The target is a SIR2-like domain-containing protein from Bacilli.

Target sequence: MNDTNDIERAKAWIEHADAILITASNGLSISEGYHIFANNNDFKEKFKLFNEQLGIQNIVQGLFYNYPSEGMRILFFQTLIKYMITDYSGSSVFYNLKKIIGTKDYFILTSNGDTHFQINKFDKDKIFEIEGNFYNGLYRDFKSIENQQLLFKQFLETYRNKKLVILELGIGKRNTLIKAPIMDLVYNEAVYRYITFNLPQEIYINKNIENQSIAIEGEINKTLKELLK

Starting nanobody sequence: QVQLVESGGGLVQAGGSLRLSCAASGRTFNLYAMGWFRQAPGKERESVAAIYLKLGITHYADSVKGRFTISRDNSKNTVYLQMNSLKPEDTAVYYCAASETSRPFPTREYDYWGQGTQVTVSS

Predicted complex (target, then binder):
């Protein structure tokens, strides 16, 4: 249960921020109803061919599977794109996130490959898809990541010694790809602030940044709405 | 599994510059971070700089902030240490190190080490 003082402190940090850095991983996808590690009804129904013919039991296994033919690989990526991109109609979490950001400059750092930030009209030049997206996988072309990384470095240089607030959305406590380096960044910049949104069992804040940090516990859709009140 | 080869060391006058390179080869797809350490005679090895390979986020020892820059070449598994405004106290053997993503992590805990390259700064 979130402390009312922590919600008010988080609001104040965001209000006075010079810029916002959003970080996101699988927990954001789960908040939209996409469970890429699960052998759930959606997977069983929509990816039935890959389960029956290849024994693939979830989307993540399919992403890294060594397919017996290029045709099967292409079909998997086309099926995945239909499920998570073509048939996707948006979600309220992105509307609420845009309202929280307001007119502030921002950047997005995500391990998700579903392009949902772009679909929800976030600026493509302010997104770093650190493992690429599903189109990069389909076409085996990852050149866009280099430019995205360059833009991210430029964003960080712009906000050195400025009031940067990190909003961390659904990144698990053991994440070494995004969470650990970002906590180091916050440690190196005393004026930076770190706000992490996750379920209680996934909350982790390194001791050395506790005084720069707030944890907001709960389902992301609900907790982002609490910040807007 | 991973081999690290340093180059670019040498002798330089105080106030000068050197650029060290570290090329990583082998099973490099699991590398999480790379860094530079140094050890002067009779002293303990100390961290100099580190970089998280995917994000490009860097960390520096207080003694080198503003003078040294760690960077990487995205097309290669190579990191560089640009050392400017060198001082005699920077004299040391410089080691490249790398860490795998599969381990719990401070950046100080590295799985692979190079053989080292000597940097000597004369007054």
């Amino acid at each position: 249960m979130n402390d009312t003082n922590d919600i008010e402190r988080a609001k104040a940090w965001i209000e006075h921020a010079d810029a916002i850095l959003i970080t996101a991983s699988n927990g954001l996808s789960i908040s939209e109803g996409y469970h890429i590690f699960a052998n759930n009804n959606d997977f069983k129904e929509k990816f039935k061919l890959f389960n029956e013919q290849l024994g693939i039991q979830n989307i993540v296994q399919g992403l890294f599977y060594n397919y017996p033919s290029e045709g099967m690989r292409i079909l998997f990526f086309q099926t995945l794109i239909k499920y998570m991109i073509t048939d996707y109609s948006g979600s309220s979490v992105f509307y609420n996130l845009k309202k929280i950001i307001g007119t502030k400059d921002y950047f997005i750092l995500t391990s998700n490959g579903d392009t949902h930030f772009q679909i929800n009209k976030f600026d493509k030049d302010k997104i770093f898809e650190i493992e690429g997206n599903f189109y990069n996988g389909l076409y085996r072309d990852f050149k866009s990541i280099e430019n995205q990384q360059l833009l991210f470095k430029q964003f960080l240089e712009t906000y050195r010694n400025k009031k940067l607030v990190i909003l961390e959305l659904g990144i698990g406590k053991r994440n070494t790809l995004i969470k650990a380096p970002i906590m180091d960044l916050v440690y190196n910049e005393a004026v930076y602030r770190y706000i992490t949104f996750n379920l209680p069992q996934e909350i982790y804040i390194n001791k050395n940044i506790e005084n720069q940090s707030i944890a907001i516990e709960g389902e992301i859709n609900k907790t982002l709405k609490e910040l807007l009140k | 599994q991973v081999q690290l080869v340093e180059s670019g060391g040498g002798l330089v006058q105080a106030g000068g510059s050197l650029r060290l390179s570290c090329a990583a080869s082998g099973r490099t797809f699991n590398l999480y971070a790379m860094g530079w350490f140094r050890q002067a005679p009779g002293k303990e090895r100390e961290s100099v700089a580190a970089i998280y390979l995917k994000l490009g986020i860097t960390h520096y020892a207080d003694s080198v902030k503003g003078r040294f820059t760690i960077s990487r070449d995205n097309s290669k598994n190579t990191v560089y240490l640009q050392m400017n405004s060198l001082k005699p106290e920077d004299t040391a053997v410089y080691y490249c190190a790398a860490s795998e993503t599969s381990r719990p992590f401070p950046t100080r805990e590295y799985d692979y080490w190079g053989q080292g390259t000597q940097v000597t700064v004369s007054s």

All structures and binding changes described here come from computer predictions, not lab measurements.

## Design 1: position 55

When L to N at position 55 is introduced into the binder, the complex with the target is predicted to be far weaker. In the starting nanobody, this CDR2 leucine nestles against the target's L109, F128, I130 and P181. The asparagine version can't be placed reliably on the target, probably because a polar amide is a poor match for such a greasy patch. The starting nanobody remains the parent sequence.

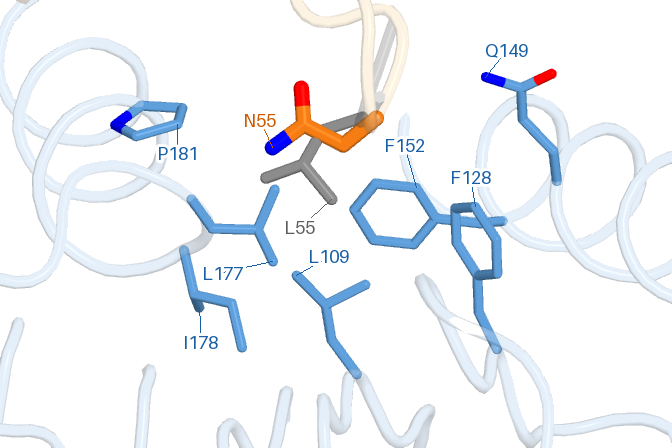
L to N at position 55, overlaid on the parent's pose, with the old side chain in gray, the new one in orange and target residues including L109, F128 and P181 in blue. Each close-up shows one of several predicted models, with close polar atoms joined by dashes; some don't hold up in repeat predictions, and the text doesn't count them.

## Design 2: positions 52 and 55

Here's my read on Y to V at position 52 plus L to D at position 55: probably a large loss in predicted affinity. The binder's Y52, also in CDR2, normally rests against the target's P181 and D184 and hydrogen bonds to D184. No dependable binding arrangement emerges after the edits. Valine can't supply that bond, and aspartate brings a charge to a hydrophobic patch, so either could be responsible.

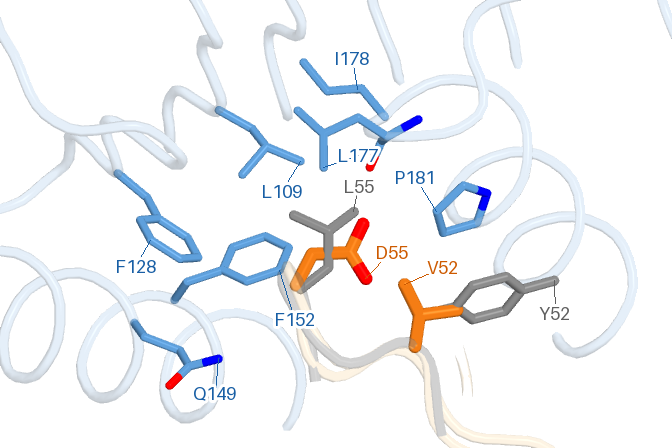
Y to V at position 52 and L to D at position 55, overlaid on the parent's pose near target residues L109, F128 and P181.

## Design 3: position 55

Incorporating L to I at position 55 is predicted to boost affinity. Isoleucine keeps leucine's contacts with the target's L109, I130 and P181, and trades F128 for I182. Next door, the binder's K54 gains a salt bridge to the target's E131. The side chain is still hydrophobic but branches closer to the backbone, a shape that may suit this patch better. This design becomes the parent sequence.

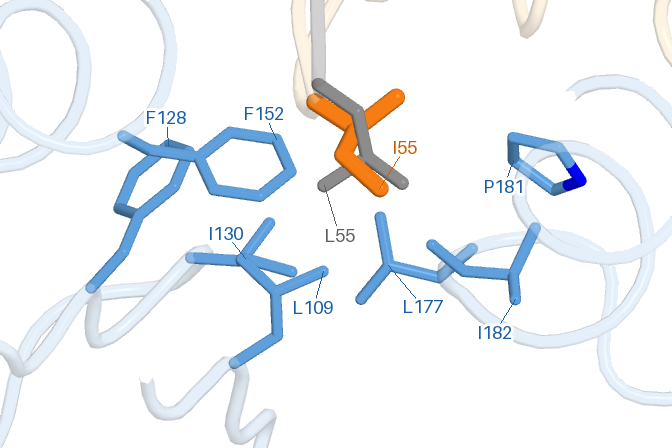
L to I at position 55, among target residues L109, F128, I130, P181 and I182.

## Design 4: position 52

With Y to I at position 52 in place, the binder is predicted to underperform the parent sequence. Isoleucine still meets the target's P181, but gives up tyrosine's contact and hydrogen bond with D184. The binder also loses the K54 salt bridge and the contact between its I55 and the target's I182. Hydrophobic bulk alone seems insufficient here, and tyrosine's reach and hydroxyl probably matter.

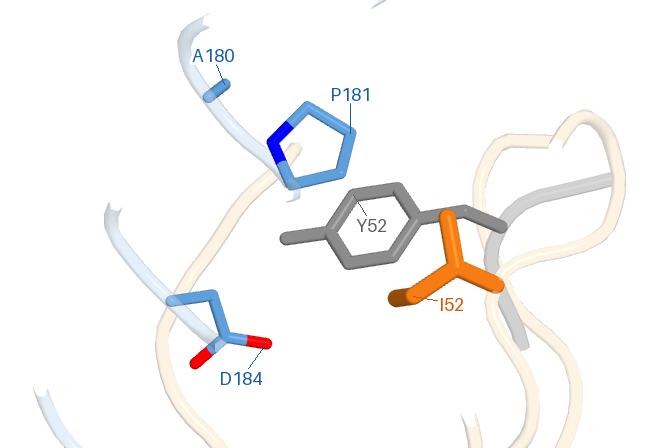
Y to I at position 52, beside target residues A180, P181 and D184.

## Design 5: positions 52 and 56

The short version for Y to W at position 52 plus G to M at position 56: likely worse binding, according to the prediction. Tryptophan preserves the hydrogen bond to the target's D184 and spreads across T176, A180 and P181. Methionine only grazes the target's Q149, as glycine does, along with K153.

Other contacts shift in both directions, with the binder's I55 and I57 losing the target's I182 and F152, respectively. The added bulk may nudge CDR2 out of position, though neither edit can be blamed individually.

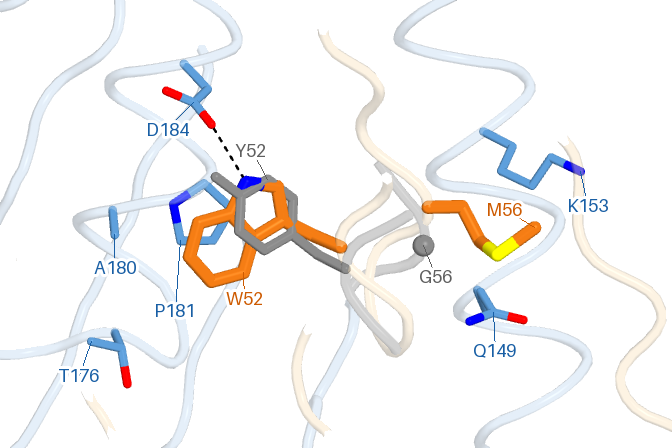
Y to W at position 52 and G to M at position 56, with target residues Q149, K153, T176, P181 and D184.

## Design 6: positions 52 and 105

The likely effect of Y to F at position 52 plus F to I at position 105 is that modelled binding gets weaker. The binder's F52 still lies against the target's P181 and D184, but has no hydroxyl to hydrogen bond with. In CDR3, position 105 goes from having no consistent contact to just brushing D184. The missing bond is a plausible cause, but the paired edits leave that unproven.

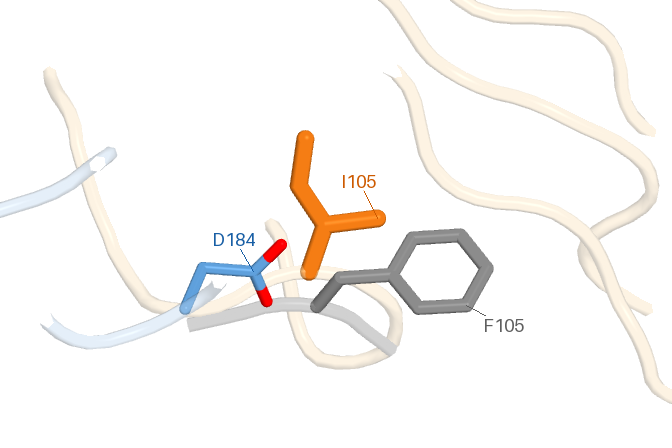
F to I at position 105, near target residue D184.

## Design 7: positions 57 and 105

When I to K at position 57 and F to E at position 105 are introduced, the predicted complex is far weaker. In the parent sequence, I57 in CDR2 sits against the target's F152, P181 and L185, while the binder's F105 has no lasting partner. The edited binder has no trustworthy placement. A charged lysine on that nonpolar surface is my main suspect, although the glutamate may contribute.

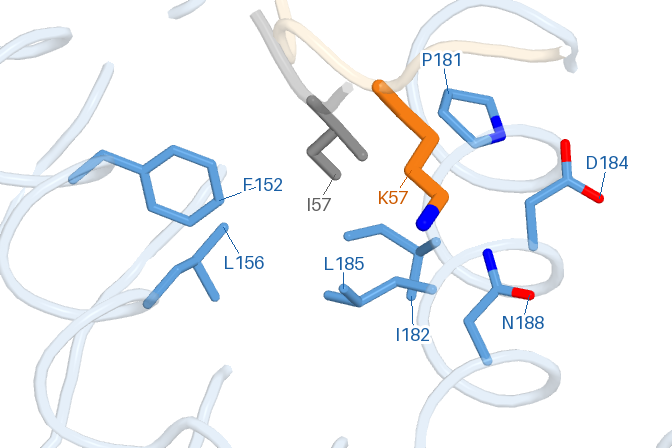
I to K at position 57, with target residues F152, L156, P181 and L185.

## Design 8: positions 32 and 103

Here's my read on Y to L at position 32 plus R to D at position 103: probably a gain in predicted affinity. In CDR1, leucine stays against the target's T176, giving up tyrosine's hydrogen bond to that residue's backbone and its contact with P181. In CDR3, aspartate settles against the target's A180, whereas arginine has no stable contact.

CDR2 gains contacts too: Y52 reaches the target's A180, I57 meets its L156, and H59 hydrogen bonds to its D184. The benefit may come from this broader reseating, and it can't be assigned to one edit. Both are carried into the new parent sequence.

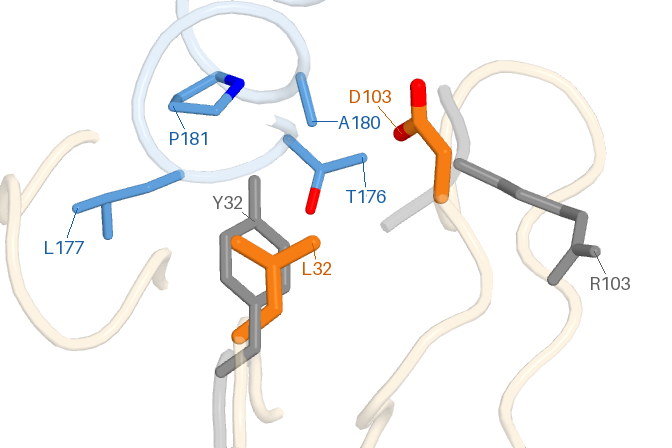
Y to L at position 32 and R to D at position 103, with target residues T176, L177, A180 and P181.

## Design 9: position 59

Incorporating H to L at position 59 is expected to leave affinity about the same. Both side chains lie against the target's D184 and N188, but leucine can't make histidine's hydrogen bond to D184. The binder's framework residues Y60 and K65 gain hydrogen bonds with N188, while contacts with the target's T176, A180 and L156 drop away. Gains and losses appear to cancel, and the edit is not kept.

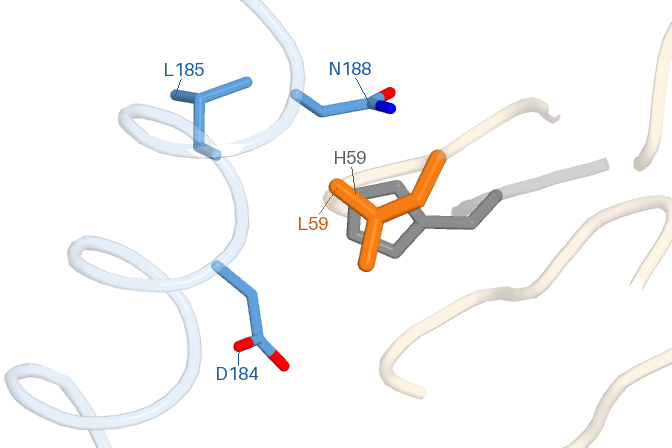
H to L at position 59, beside target residues D184, L185 and N188.

## Design 10: position 106

With P to S at position 106 in place, the binder falls short of the parent sequence in predicted binding. This CDR3 proline touches the target's N208, whereas serine finds no regular partner. The binder's P104 and F105 pick up contacts, but its R108 loses a salt bridge to the target's D184. Proline restricts the backbone, so it may help hold the loop in a useful shape.

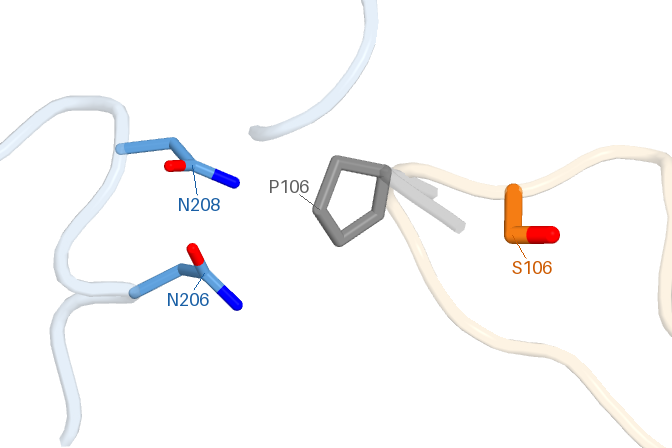
P to S at position 106, near target residues N206 and N208.

## Design 11: positions 52 and 55

The short version for Y to R at position 52 plus I to N at position 55: much worse binding is expected. In the parent sequence, Y52 covers the target's A180, P181 and D184, and I55 tucks among its L109, I130, F152, I178 and P181. The new design yields no convincing bound structure. Asparagine at position 55 is already damaging by itself in design 1, so this result says little about arginine.

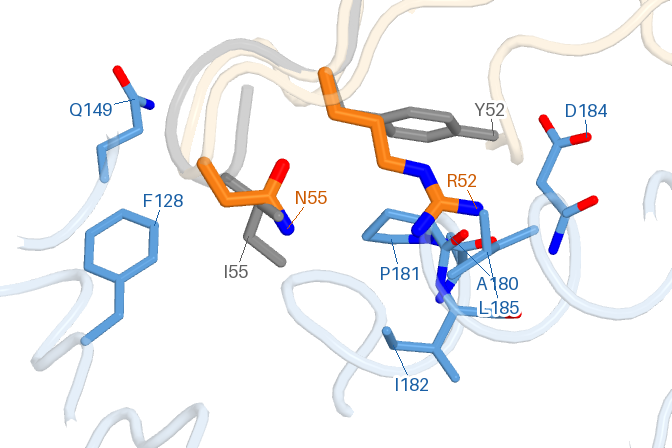
Y to R at position 52 and I to N at position 55, overlaid on the parent's pose near target residues F128, P181, I182 and D184.

## Design 12: positions 52 and 57

The likely effect of Y to F at position 52 plus I to R at position 57 is that computed binding gets far weaker. The edits remove the hydroxyl that bonds to the target's D184 and put a charge where isoleucine meets its F152, L156 and P181. The resulting structure is too uncertain to read contacts from. As in design 7, a positive charge at binder position 57 accompanies a large drop, though again alongside another edit.

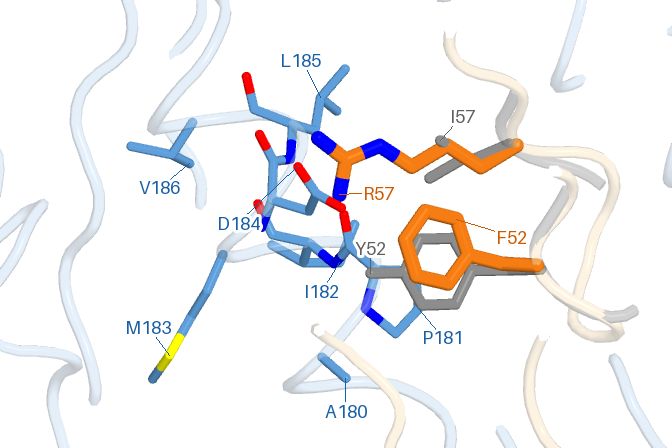
Y to F at position 52 and I to R at position 57, overlaid on the parent's pose near target residues P181, I182, D184 and L185.

## Design 13: position 59

When H to N at position 59 is introduced, the modelled complex is weaker. Asparagine hydrogen bonds to the target's D184 and N188, but loses histidine's close packing against them. The binder's L32 also lets go of the target's T176, and its F105 leaves the target's Y187. Covering this stretch of helix may be worth more than adding a hydrogen bond, which has to compete with water.

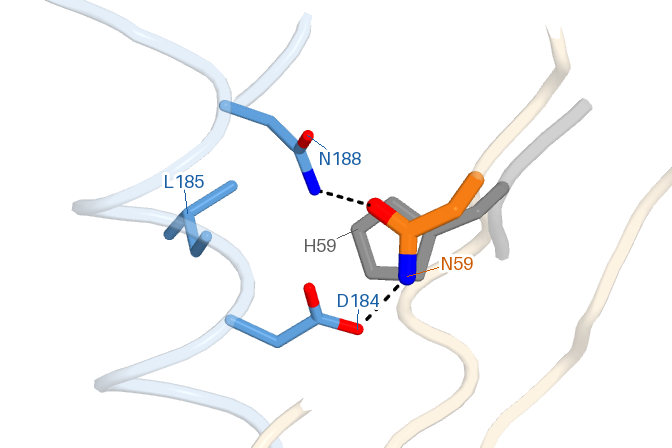
H to N at position 59, beside target residues D184, L185 and N188.

## Design 14: positions 59 and 105

Here's my read on H to L at position 59 plus F to W at position 105: probably a gain in computed affinity. Leucine behaves as in design 9, and the framework bonds to the target's N188 return. In the parent sequence, F105 touches the target's M183, D184, Y187 and N206. Tryptophan concentrates on D184 and Y187, and its backbone hydrogen bonds to D184.

Since the leucine edit alone makes no real difference on the same parent, tryptophan appears to supply the gain, at least with leucine present. This pair joins the parent sequence.

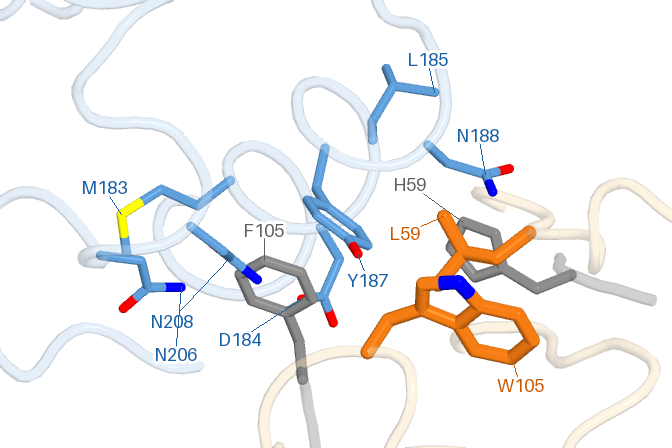
H to L at position 59 and F to W at position 105, with target residues M183, D184, Y187 and N188.

## Design 15: positions 52 and 59

Incorporating Y to F at position 52 and L to W at position 59 is predicted to reduce affinity sharply. Phenylalanine keeps tyrosine's packing but loses the hydrogen bond to the target's D184. Tryptophan touches and hydrogen bonds to the target's N188, yet leucine's contact with D184 disappears, as do the framework bonds to N188. The large ring may hold the framework away, compounding the loss of the hydroxyl.

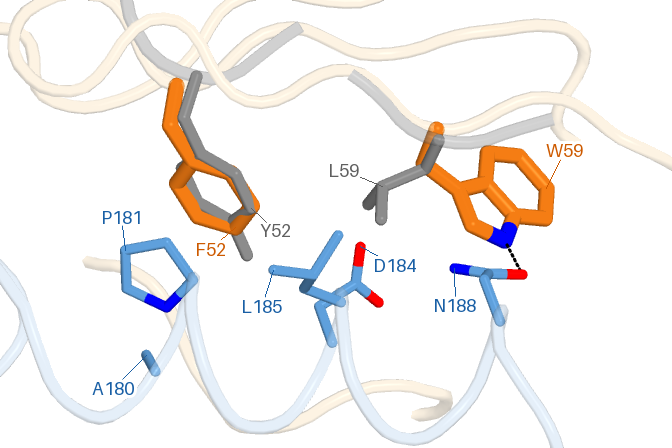
Y to F at position 52 and L to W at position 59, with target residues P181, D184 and N188.

## Design 16: position 59

With L to K at position 59 in place, the binder is predicted to underperform the parent sequence by a wide margin. Lysine forms a salt bridge with the target's D184 but abandons N188. Despite some new contacts elsewhere, the binder's Y60 and W105 lose their backbone hydrogen bonds, and its I57 leaves the target's F152. An attractive charge pair apparently can't repay the disruption around it.

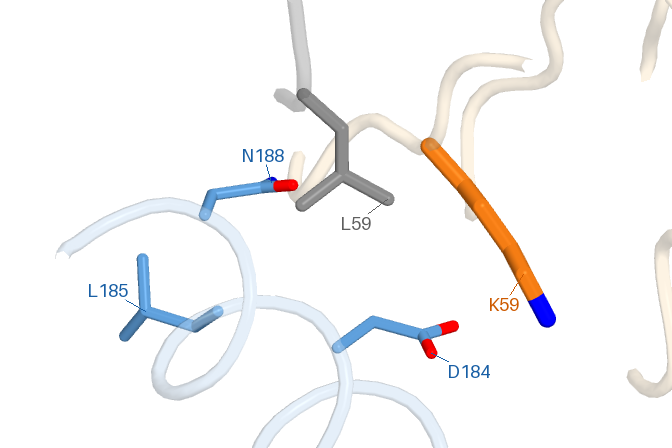
L to K at position 59, beside target residues D184, L185 and N188.

## What this target wants

Design 14 is the best overall, with a confidently modelled interface and far better predicted binding than the start. It carries Y to L at position 32, L to I at position 55, H to L at position 59, R to D at position 103 and F to W at position 105.

Final sequence: QVQLVESGGGLVQAGGSLRLSCAASGRTFNLLAMGWFRQAPGKERESVAAIYLKIGITLYADSVKGRFTISRDNSKNTVYLQMNSLKPEDTAVYYCAASETSDPWPTREYDYWGQGTQVTVSS

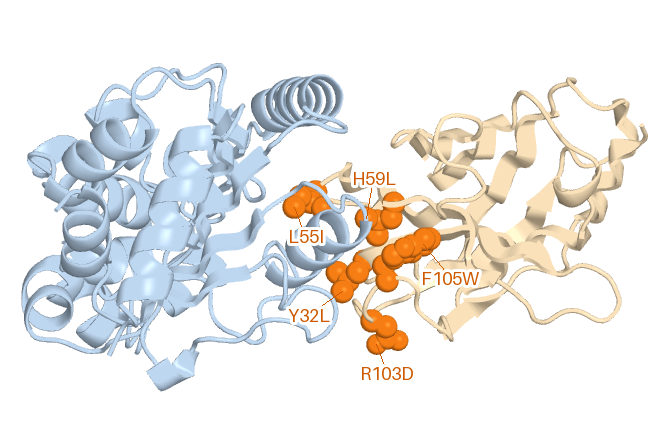
The whole final complex, with the target in pale blue, the binder in pale orange and side chains that differ from the start as orange spheres.

The predictions favor an interface built around hydrophobic CDR2 residues. The binder's I55 fits against the target's L109, I130 and P181, and its I57 covers the target's F152, P181, I182 and L185. At position 52, they favor tyrosine, which combines a ring against P181 with a hydrogen bond to D184. The binder's K54 adds a backbone bond to the target's Q149.

Around the target's D184, Y187 and N188, the preferred binder combination is leucine at 59, tryptophan at 105 and proline at 106, supported by framework bonds from Y60 and K65. Histidine matches leucine at 59 when that is the only change. The binder's L32 and D103 are favored as a pair, though neither is a main contact in the final complex.

The predictions argue against polar side chains at 55, replacing Y52, serine at 106, and asparagine or lysine at 59. Positive charge at 57 and tryptophan at 59 also look unfavorable, on the evidence of paired edits. On this surface, a new hydrogen bond or salt bridge seems to help only when the surrounding fit survives.